Student: An exposed tryptophan sits on a strand of our target, a thioredoxin family protein from Alistipes, beside a 72-residue minibinder.

The target is: IRIWSTTCPGVLAIYFWAPWHGPSRMYASRFEKVAEWYTNEECYFGKINFEDIDQQIRTKYGVNEMPTTFIIKQNEIVAKAVGIIEESTLKALVNQYKATATKRTSPD

The starting binder is: MSFIVPDISSEMLEKAIEEAKKAGSDEDTVKAVAREILKDLKDELSEREYKYYIDILTILVLFFLDEEEKNQ

Computed backbone of the complex, before any changes:
């Protein structure tokens, strides 16, 4: 019952990068700027360094290009964005999912 | 004061997933595993930053454990 409320009540935006990959390194400042915009909200922002990653793992998670951003909610990837995306696009994806997955009280 | 985006290495994530498989895949157990993996960072981070790191690693481990079950 408390499984998701203390760890991820909203969404996680995560992106994959590598120290040897220039475009994924350059995306960091844009991603961080968006993350700071959501400080103290139900939004988590992180990154995964795929240095020395086995190619099978990259295929398993569908990460064929870097950077790639996932929006994760309730253990599901709800959005995937390949490449360097704009601040407004990232904000829109986060906003789309950050508050809404739980209820449909009336289907009117 | 400064905001950080936690950088989770593949090695850190893989180790946490393997330890959680041994210890248990429930949220409280996974969080304890994440805390153990990240214990050496505790003195380098503020309490807020350290908690944020733990939360991110916990979420990722839960996600990837669930993905492994789906891919069997």
């Amino acid at each position: 019952i408390r499984i998701w409320s203390t760890t991820c009540p909203g969404v996680l935006a995560i992106y994959f990068w590598a120290p040897w990959h220039g475009p994924s390194r350059m995306y960091a400042s844009r991603f961080e700027k968006v993350a700071e915009w959501y400080t103290n909200e139900e939004c988590y922002f992180g990154k995964i360094n795929f240095e020395d990653i086995d190619q099978q793992i990259r295929t398993k998670y569908g990460v064929n290009e870097m950077p790639t951003t996932f929006i994760i909610k309730q253990n599901e990837i709800v959005a995937k964005a390949v490449g360097i995306i704009e601040e407004s696009t990232l904000k829109a994806l986060v906003n789309q999912y950050k508050a809404t997955a739980t209820k449909r009280t009336s289907p009117d | 004061m400064s905001f950080i985006v936690p950088d989770i290495s593949s090695e850190m994530l893989e180790k946490a997933i393997e330890e959680a498989k041994k210890a248990g895949s429930d949220e409280d157990t996974v969080k304890a595993v994440a805390r153990e993996i990240l214990k050496d960072l505790k003195d380098e981070l503020s309490e807020r930053e350290y908690k944020y790191y733990i939360d991110i690693l916990t979420i990722l481990v839960l996600f990837f454990l669930d993905e492994e079950e789906k891919n069997q």

How do they meet?

Tutor: Every structure and outcome here is computed, and none is measured. A short binder strand lies by that tryptophan, Trp17, and pairs with the backbone of target Lys47 and Asn49. The binder's third helix covers target Leu12, Ile14, Tyr44 and Ile72.

Student: What does changing binder proline 6 to histidine do?

Tutor: The mutant scores below the start. Either loop residue makes a backbone hydrogen bond with target Lys47, so proline's advantage may be its rigidity just before the strand.

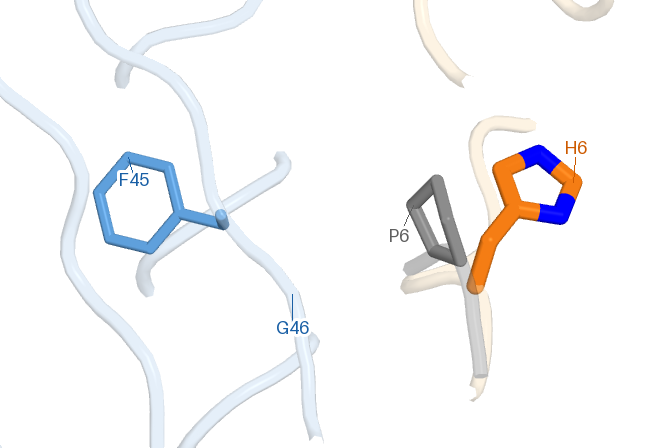
Proline 6 to histidine, with the old side chain gray, the new one orange, and target Phe45 and Gly46 blue. Each close-up shows one of several predicted models, with close polar atoms joined by dashes; the discussion ignores those that don't recur across predictions.

Student: And glutamate 49 to glutamine?

Tutor: It is predicted to strengthen binding and becomes the running best. A negative charge leaves the third helix, but neither residue holds a target contact, so the contacts don't explain the gain.

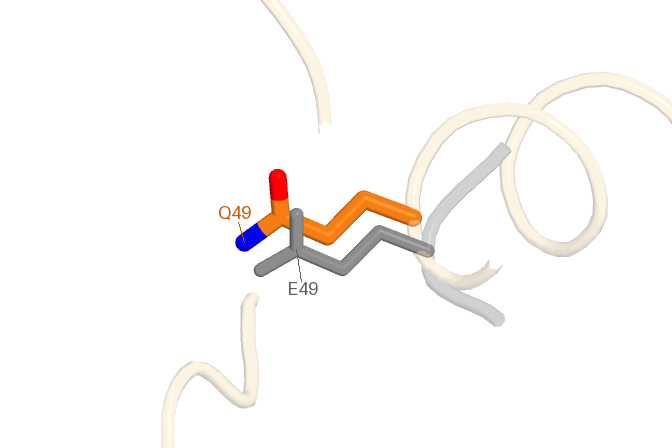
Glutamate 49 to glutamine, with no target residue near enough to draw.

Student: Suppose we add serine 9 to threonine, glutamate 27 to alanine, phenylalanine 64 to tyrosine and aspartate 66 to alanine?

Tutor: The modelled interface deteriorates. Binder Glu27's hydrogen bonds to target Ser5 and Thr6 vanish, and position 64 leaves target Tyr61 for Gln56, Ile57 and Lys60. Binder Ser10 also loses its backbone bond to target Asn49. Any of these could contribute.

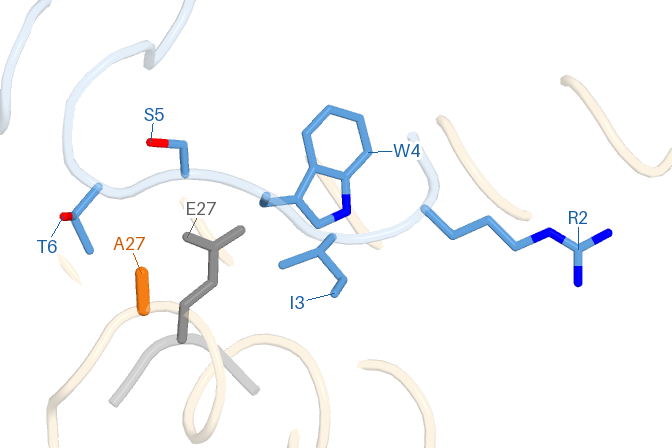
Glutamate 27 to alanine, near target Trp4, Ser5 and Thr6.

Student: What about serine 10 to isoleucine, glutamate 11 to arginine and isoleucine 59 to arginine?

Tutor: This mutant is predicted to bind better, and all three carry forward. In the binder's first helix, Ile10 keeps the backbone bond and reaches target Tyr61. Arg11 forms salt bridges with target Glu51 and Asp52, acids that glutamate would tend to repel. Position 59 trades target Trp4 and Cys8 for Tyr44. Charge matching and nonpolar packing plausibly help, though their shares are unknown.

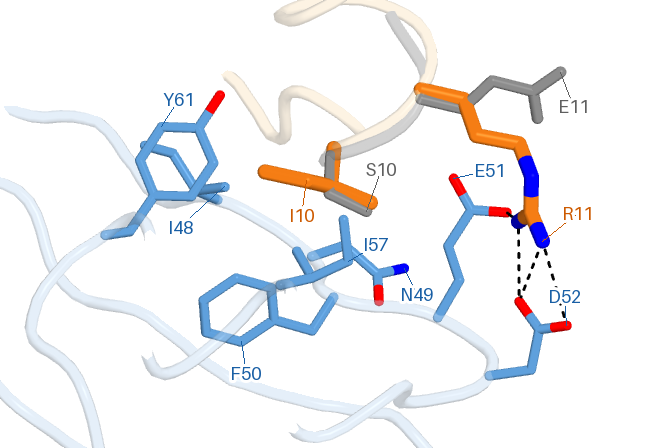
Serine 10 to isoleucine and glutamate 11 to arginine, by target Phe50, Glu51, Asp52 and Tyr61.

Student: Then isoleucine 8 to asparagine, serine 9 to threonine and arginine 11 to tryptophan?

Tutor: It scores far below the running best. The binder cannot be placed reliably, so its new contacts are unknown. Losing Arg11's charge and making the paired strand more polar are possible causes.

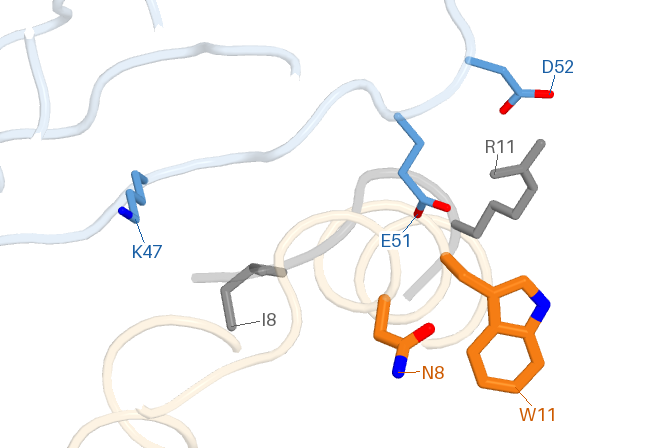
Arginine 11 to tryptophan and isoleucine 8 to asparagine, overlaid on the earlier pose by target Lys47, Glu51 and Asp52.

Student: How about methionine 1 to glutamine, glutamate 14 to glutamine, aspartate 66 to alanine and lysine 70 to arginine?

Tutor: The modelled interface improves, giving a new running best. Binder Gln14 still hydrogen bonds to target Tyr61, and binder Arg70 to target Asn75's backbone, although salt bridges to target Lys60 and Glu76 go. Position 1 stays clear. Removing binder Asp66 may ease repulsion from target Glu76, but that substitution also appears in an earlier, lower-scoring mutant and is never isolated.

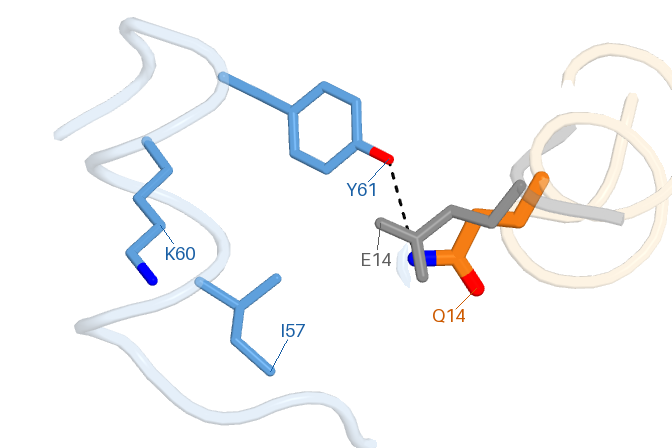
Glutamate 14 to glutamine, beside target Ile57, Lys60 and Tyr61.

Student: And phenylalanine 3 to glutamine, aspartate 55 to valine, isoleucine 56 to valine and arginine 70 to asparagine?

Tutor: Together they are predicted to weaken binding. Both valines touch target Tyr44, but the binder loses its aromatic ring against target Ala35, Glu36 and Thr39, and its bond to target Asn75. Glutamine only grazes that helix, probably covering it less well.

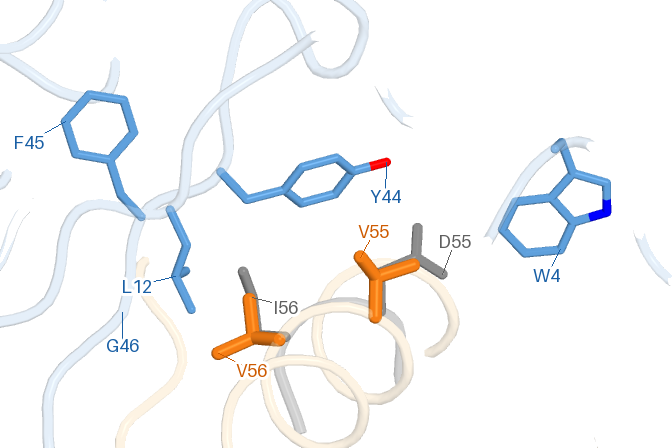
Isoleucine 56 and aspartate 55 to valine, near target Leu12, Tyr44 and Phe45.

Student: What of aspartate 7 to glutamine, isoleucine 8 to valine and tyrosine 52 to tryptophan?

Tutor: The mutant is predicted to bind worse. Strand pairing survives, but binder Trp52 gives up tyrosine's contact with target Tyr44 and its hydrogen bond to target Phe45's backbone. The missing hydroxyl may matter.

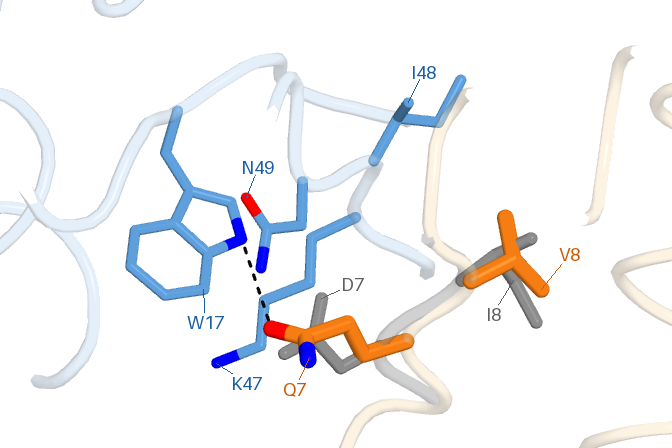
Aspartate 7 to glutamine and isoleucine 8 to valine, alongside target Trp17, Lys47 and Asn49.

Student: Next, glutamine 14 to asparagine, arginine 59 to lysine, phenylalanine 63 to tyrosine and arginine 70 to asparagine?

Tutor: That scores below the running best. Binder positions 14 and 63 keep their partners, while the arginines' hydrogen bonds to the target backbone at Cys8, Pro9 and Asn75 disappear. Those losses, or a hydroxyl near the target's isoleucines, could be responsible.

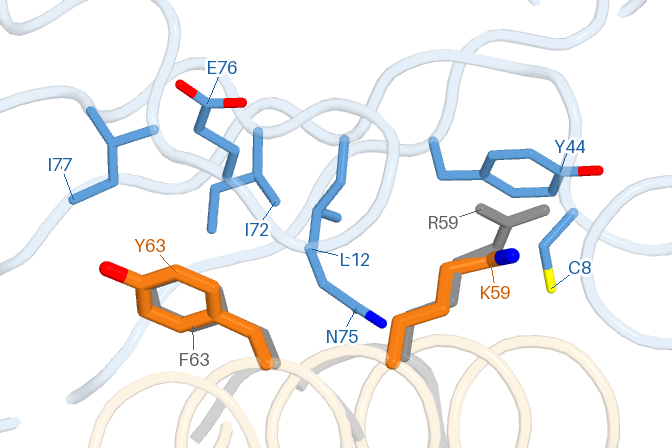
Phenylalanine 63 to tyrosine and arginine 59 to lysine, with target Cys8, Tyr44, Ile72 and Ile77.

Student: What happens with aspartate 7 to tryptophan, serine 9 to asparagine, glutamate 27 to asparagine and isoleucine 56 to leucine?

Tutor: The modelled interface deteriorates sharply. Binder Trp7 and Leu56 find extra packing, yet binder Ile8 and Ile10 lose their backbone bonds to target Asn49. Added bulk seems a poor exchange for strand pairing.

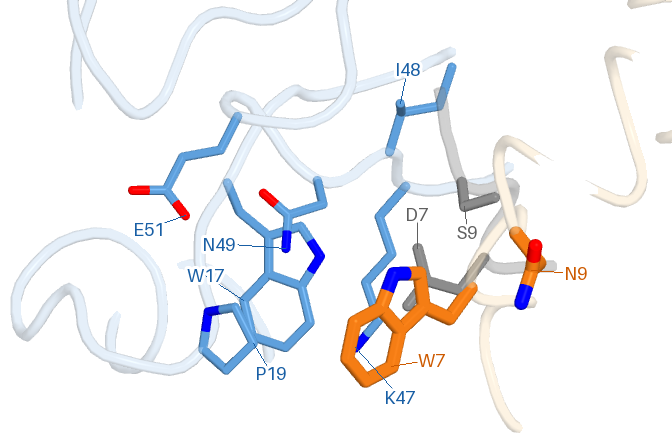
Aspartate 7 to tryptophan and serine 9 to asparagine, by target Trp17, Pro19 and Asn49.

Student: And valine 5 to isoleucine, phenylalanine 63 to leucine and arginine 70 to asparagine?

Tutor: Binding is predicted to weaken. Binder Ile5 gains target Ala35 but loses Lys47, and positions 63 and 70 both let go of target Asn75, perhaps because the replacements lack reach.

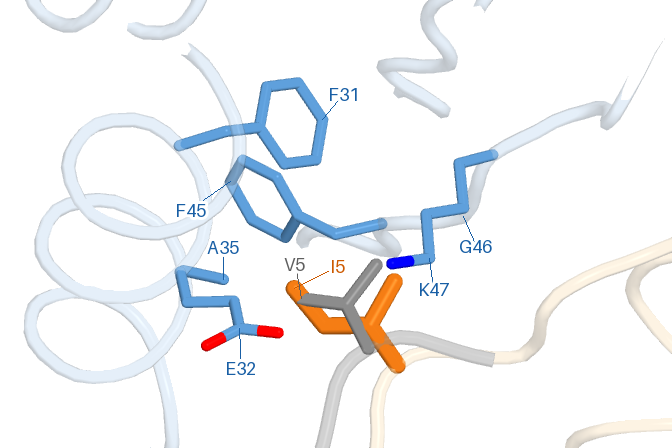
Valine 5 to isoleucine, among target Phe31, Glu32, Ala35 and Lys47.

Student: What does arginine 59 to leucine do alone?

Tutor: It scores about level, so arginine stays. Leucine still rests on target Tyr44 without bonding to target Cys8 and Pro9, suggesting those hydrogen bonds are dispensable.

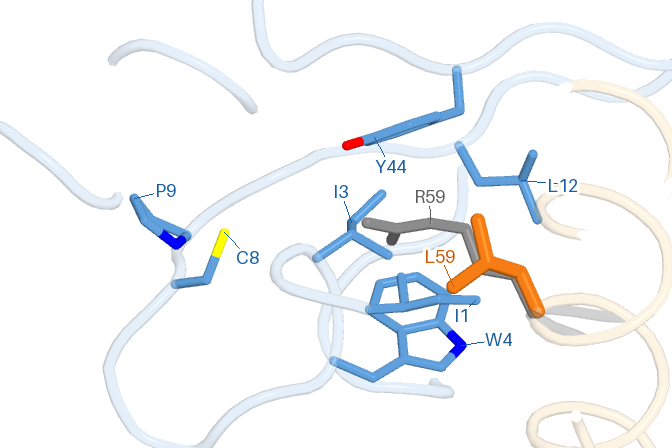
Arginine 59 to leucine, near target Cys8, Pro9 and Tyr44.

Student: And lysine 51 to arginine?

Tutor: Predicted binding is essentially unchanged, and lysine stays. This third-helix position keeps its charge and has no lasting target contact either way.

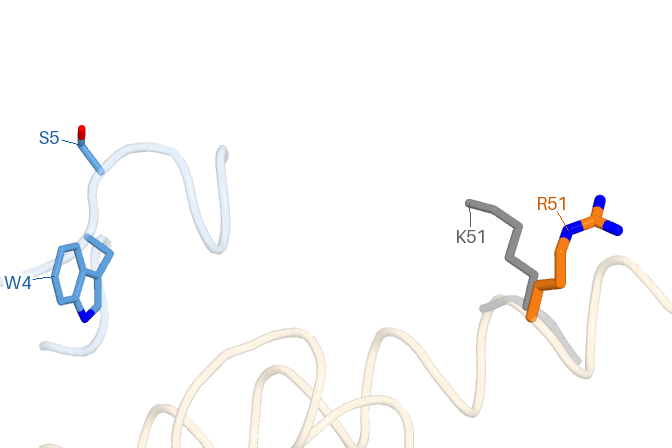
Lysine 51 to arginine, with target Trp4 and Ser5.

Student: How do aspartate 7 to asparagine, arginine 59 to glutamate and phenylalanine 63 to tyrosine fare?

Tutor: They score below the running best. Binder Asn7 and Tyr63 preserve their contacts, but Glu59 leaves target Tyr44, and the bond to target Tyr61 goes. Since leucine is tolerated at 59, lost packing or the negative charge may matter more than arginine's absence.

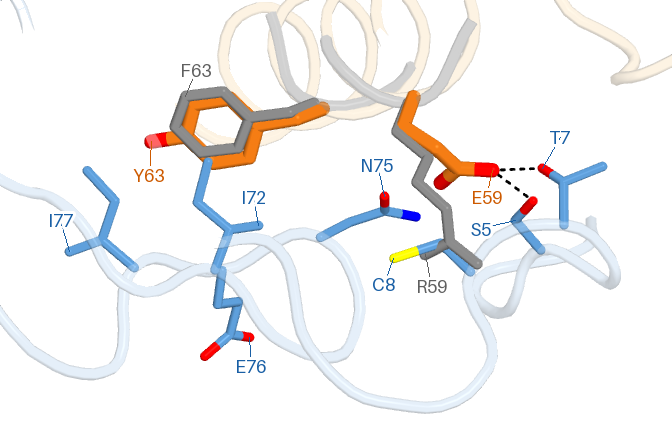
Phenylalanine 63 to tyrosine and arginine 59 to glutamate, near target Cys8, Ile72 and Glu76.

Student: What about arginine 48 to tryptophan?

Tutor: It scores much the same and is not kept. Neither side chain engages the target steadily, so the large ring apparently finds nothing useful to cover.

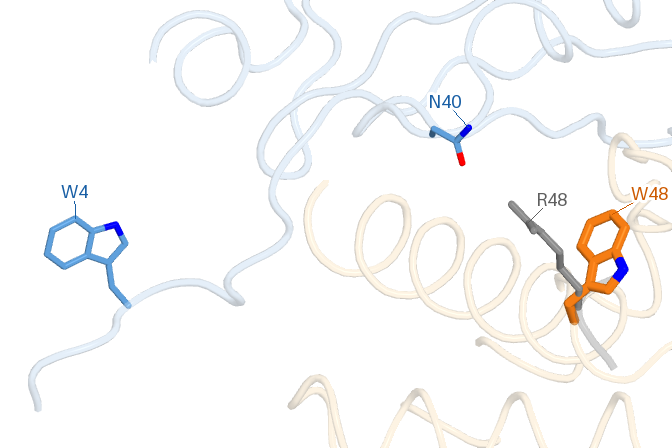
Arginine 48 to tryptophan, with target Trp4 and Asn40.

Student: Then phenylalanine 3 to leucine, leucine 60 to isoleucine, phenylalanine 63 to isoleucine and arginine 70 to histidine?

Tutor: This mutant is predicted to bind worse. Both isoleucines retain the old partners, but binder Leu3 leaves the target helix and His70 misses target Asn75. Being nonpolar may not suffice at position 3.

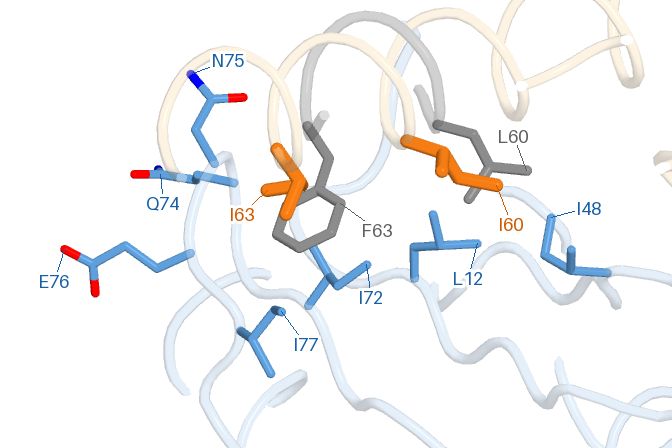
Phenylalanine 63 and leucine 60 to isoleucine, against target Ile48, Ile72 and Ile77.

Student: And proline 6 to lysine?

Tutor: It is predicted to weaken binding greatly. The backbone bond to target Lys47 persists, while some contacts with target Glu51 and Tyr61 are lost farther along. As with histidine, proline's ring may be needed to hold the segment in shape.

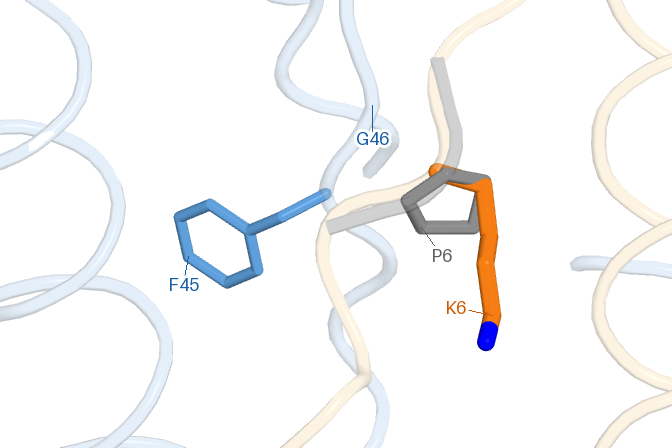
Proline 6 to lysine, beside target Phe45 and Gly46.

Student: What follows from valine 5 to leucine, glutamine 14 to lysine and tyrosine 52 to tryptophan?

Tutor: The mutant scores far below the running best. Binder Leu5 stays packed, but Lys14 drops the bond to target Tyr61, and tryptophan again abandons target Tyr44 and Phe45. Losing two anchors together may explain the size of the fall.

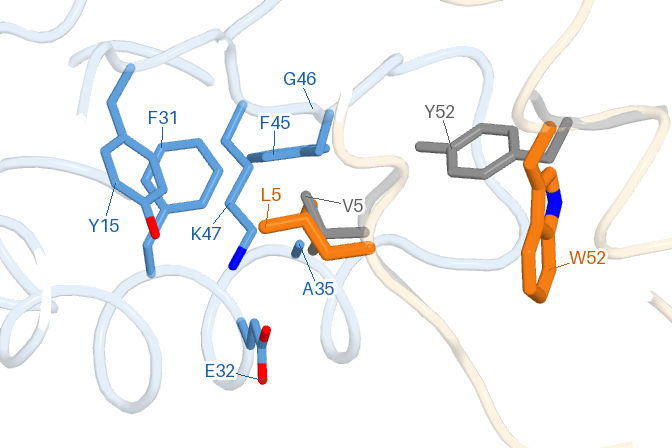
Valine 5 to leucine and tyrosine 52 to tryptophan, near target Phe31, Glu32 and Phe45.

Student: And aspartate 7 to alanine, glutamine 14 to asparagine and phenylalanine 64 to leucine?

Tutor: The modelled interface deteriorates severely. Binder Ala7 cannot make aspartate's hydrogen bond to target Trp17, and binder Ile10 unpairs from target Asn49. Binder Leu64 still touches target Tyr61, whereas Asn14 does not. A loosened strand is again a plausible cause.

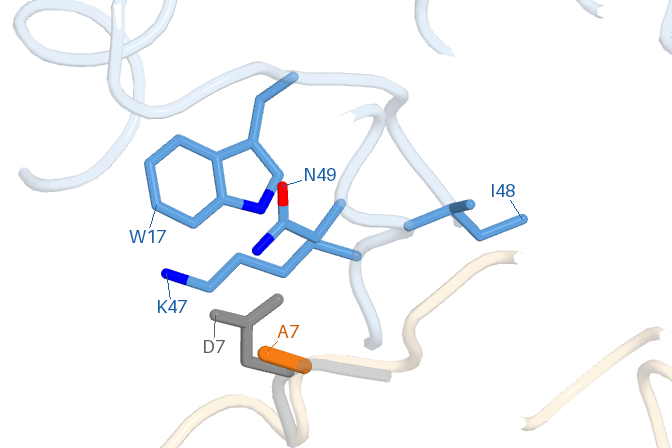
Aspartate 7 to alanine, by target Trp17, Lys47 and Asn49.

Student: Which design is best overall?

Tutor: The one carrying Gln1, Ile10, Arg11, Gln14, Gln49, Arg59, Ala66 and Arg70. It is predicted to bind far better than the start, with a confidently modelled interface.

Its sequence is: QSFIVPDISIRMLQKAIEEAKKAGSDEDTVKAVAREILKDLKDELSERQYKYYIDILTRLVLFFLAEEERNQ

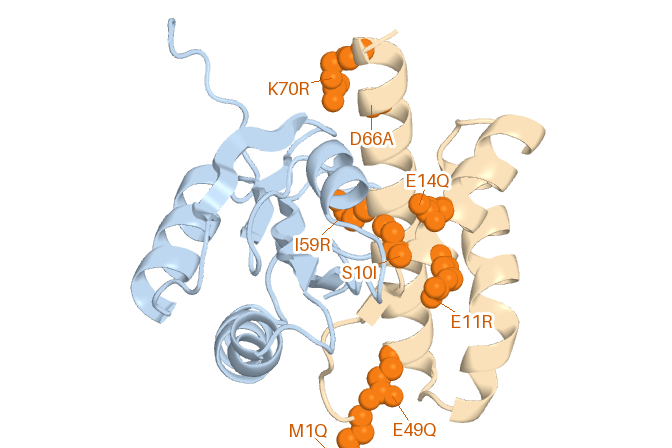
The whole final complex, with the target pale blue, the binder pale orange and the substituted side chains as orange spheres.

Student: So what does this target want from a binder?

Tutor: The predictions favor backbone pairing with target Lys47 and Asn49, with proline at binder position 6 and a small hydrogen-bonding residue at 7 facing target Trp17. Next come a nonpolar residue at 10, a positive one at 11 for target Glu51 and Asp52, and glutamine at 14 for target Tyr61.

Around that core, they favor binder Phe3 and Val5 against the target helix, Tyr52 and Ile56 over target Tyr44, nonpolar packing from binder Leu60, Phe63 and Phe64, and a long donor at 70 reaching target Asn75. Most of these preferences are inferred from grouped substitutions. Single substitutions show some freedom at binder positions 48, 51 and 59. The predictions argue against replacing Pro6, putting tryptophan at 52, shortening residue 70, facing target acids with acids, or trading strand pairing for bulk.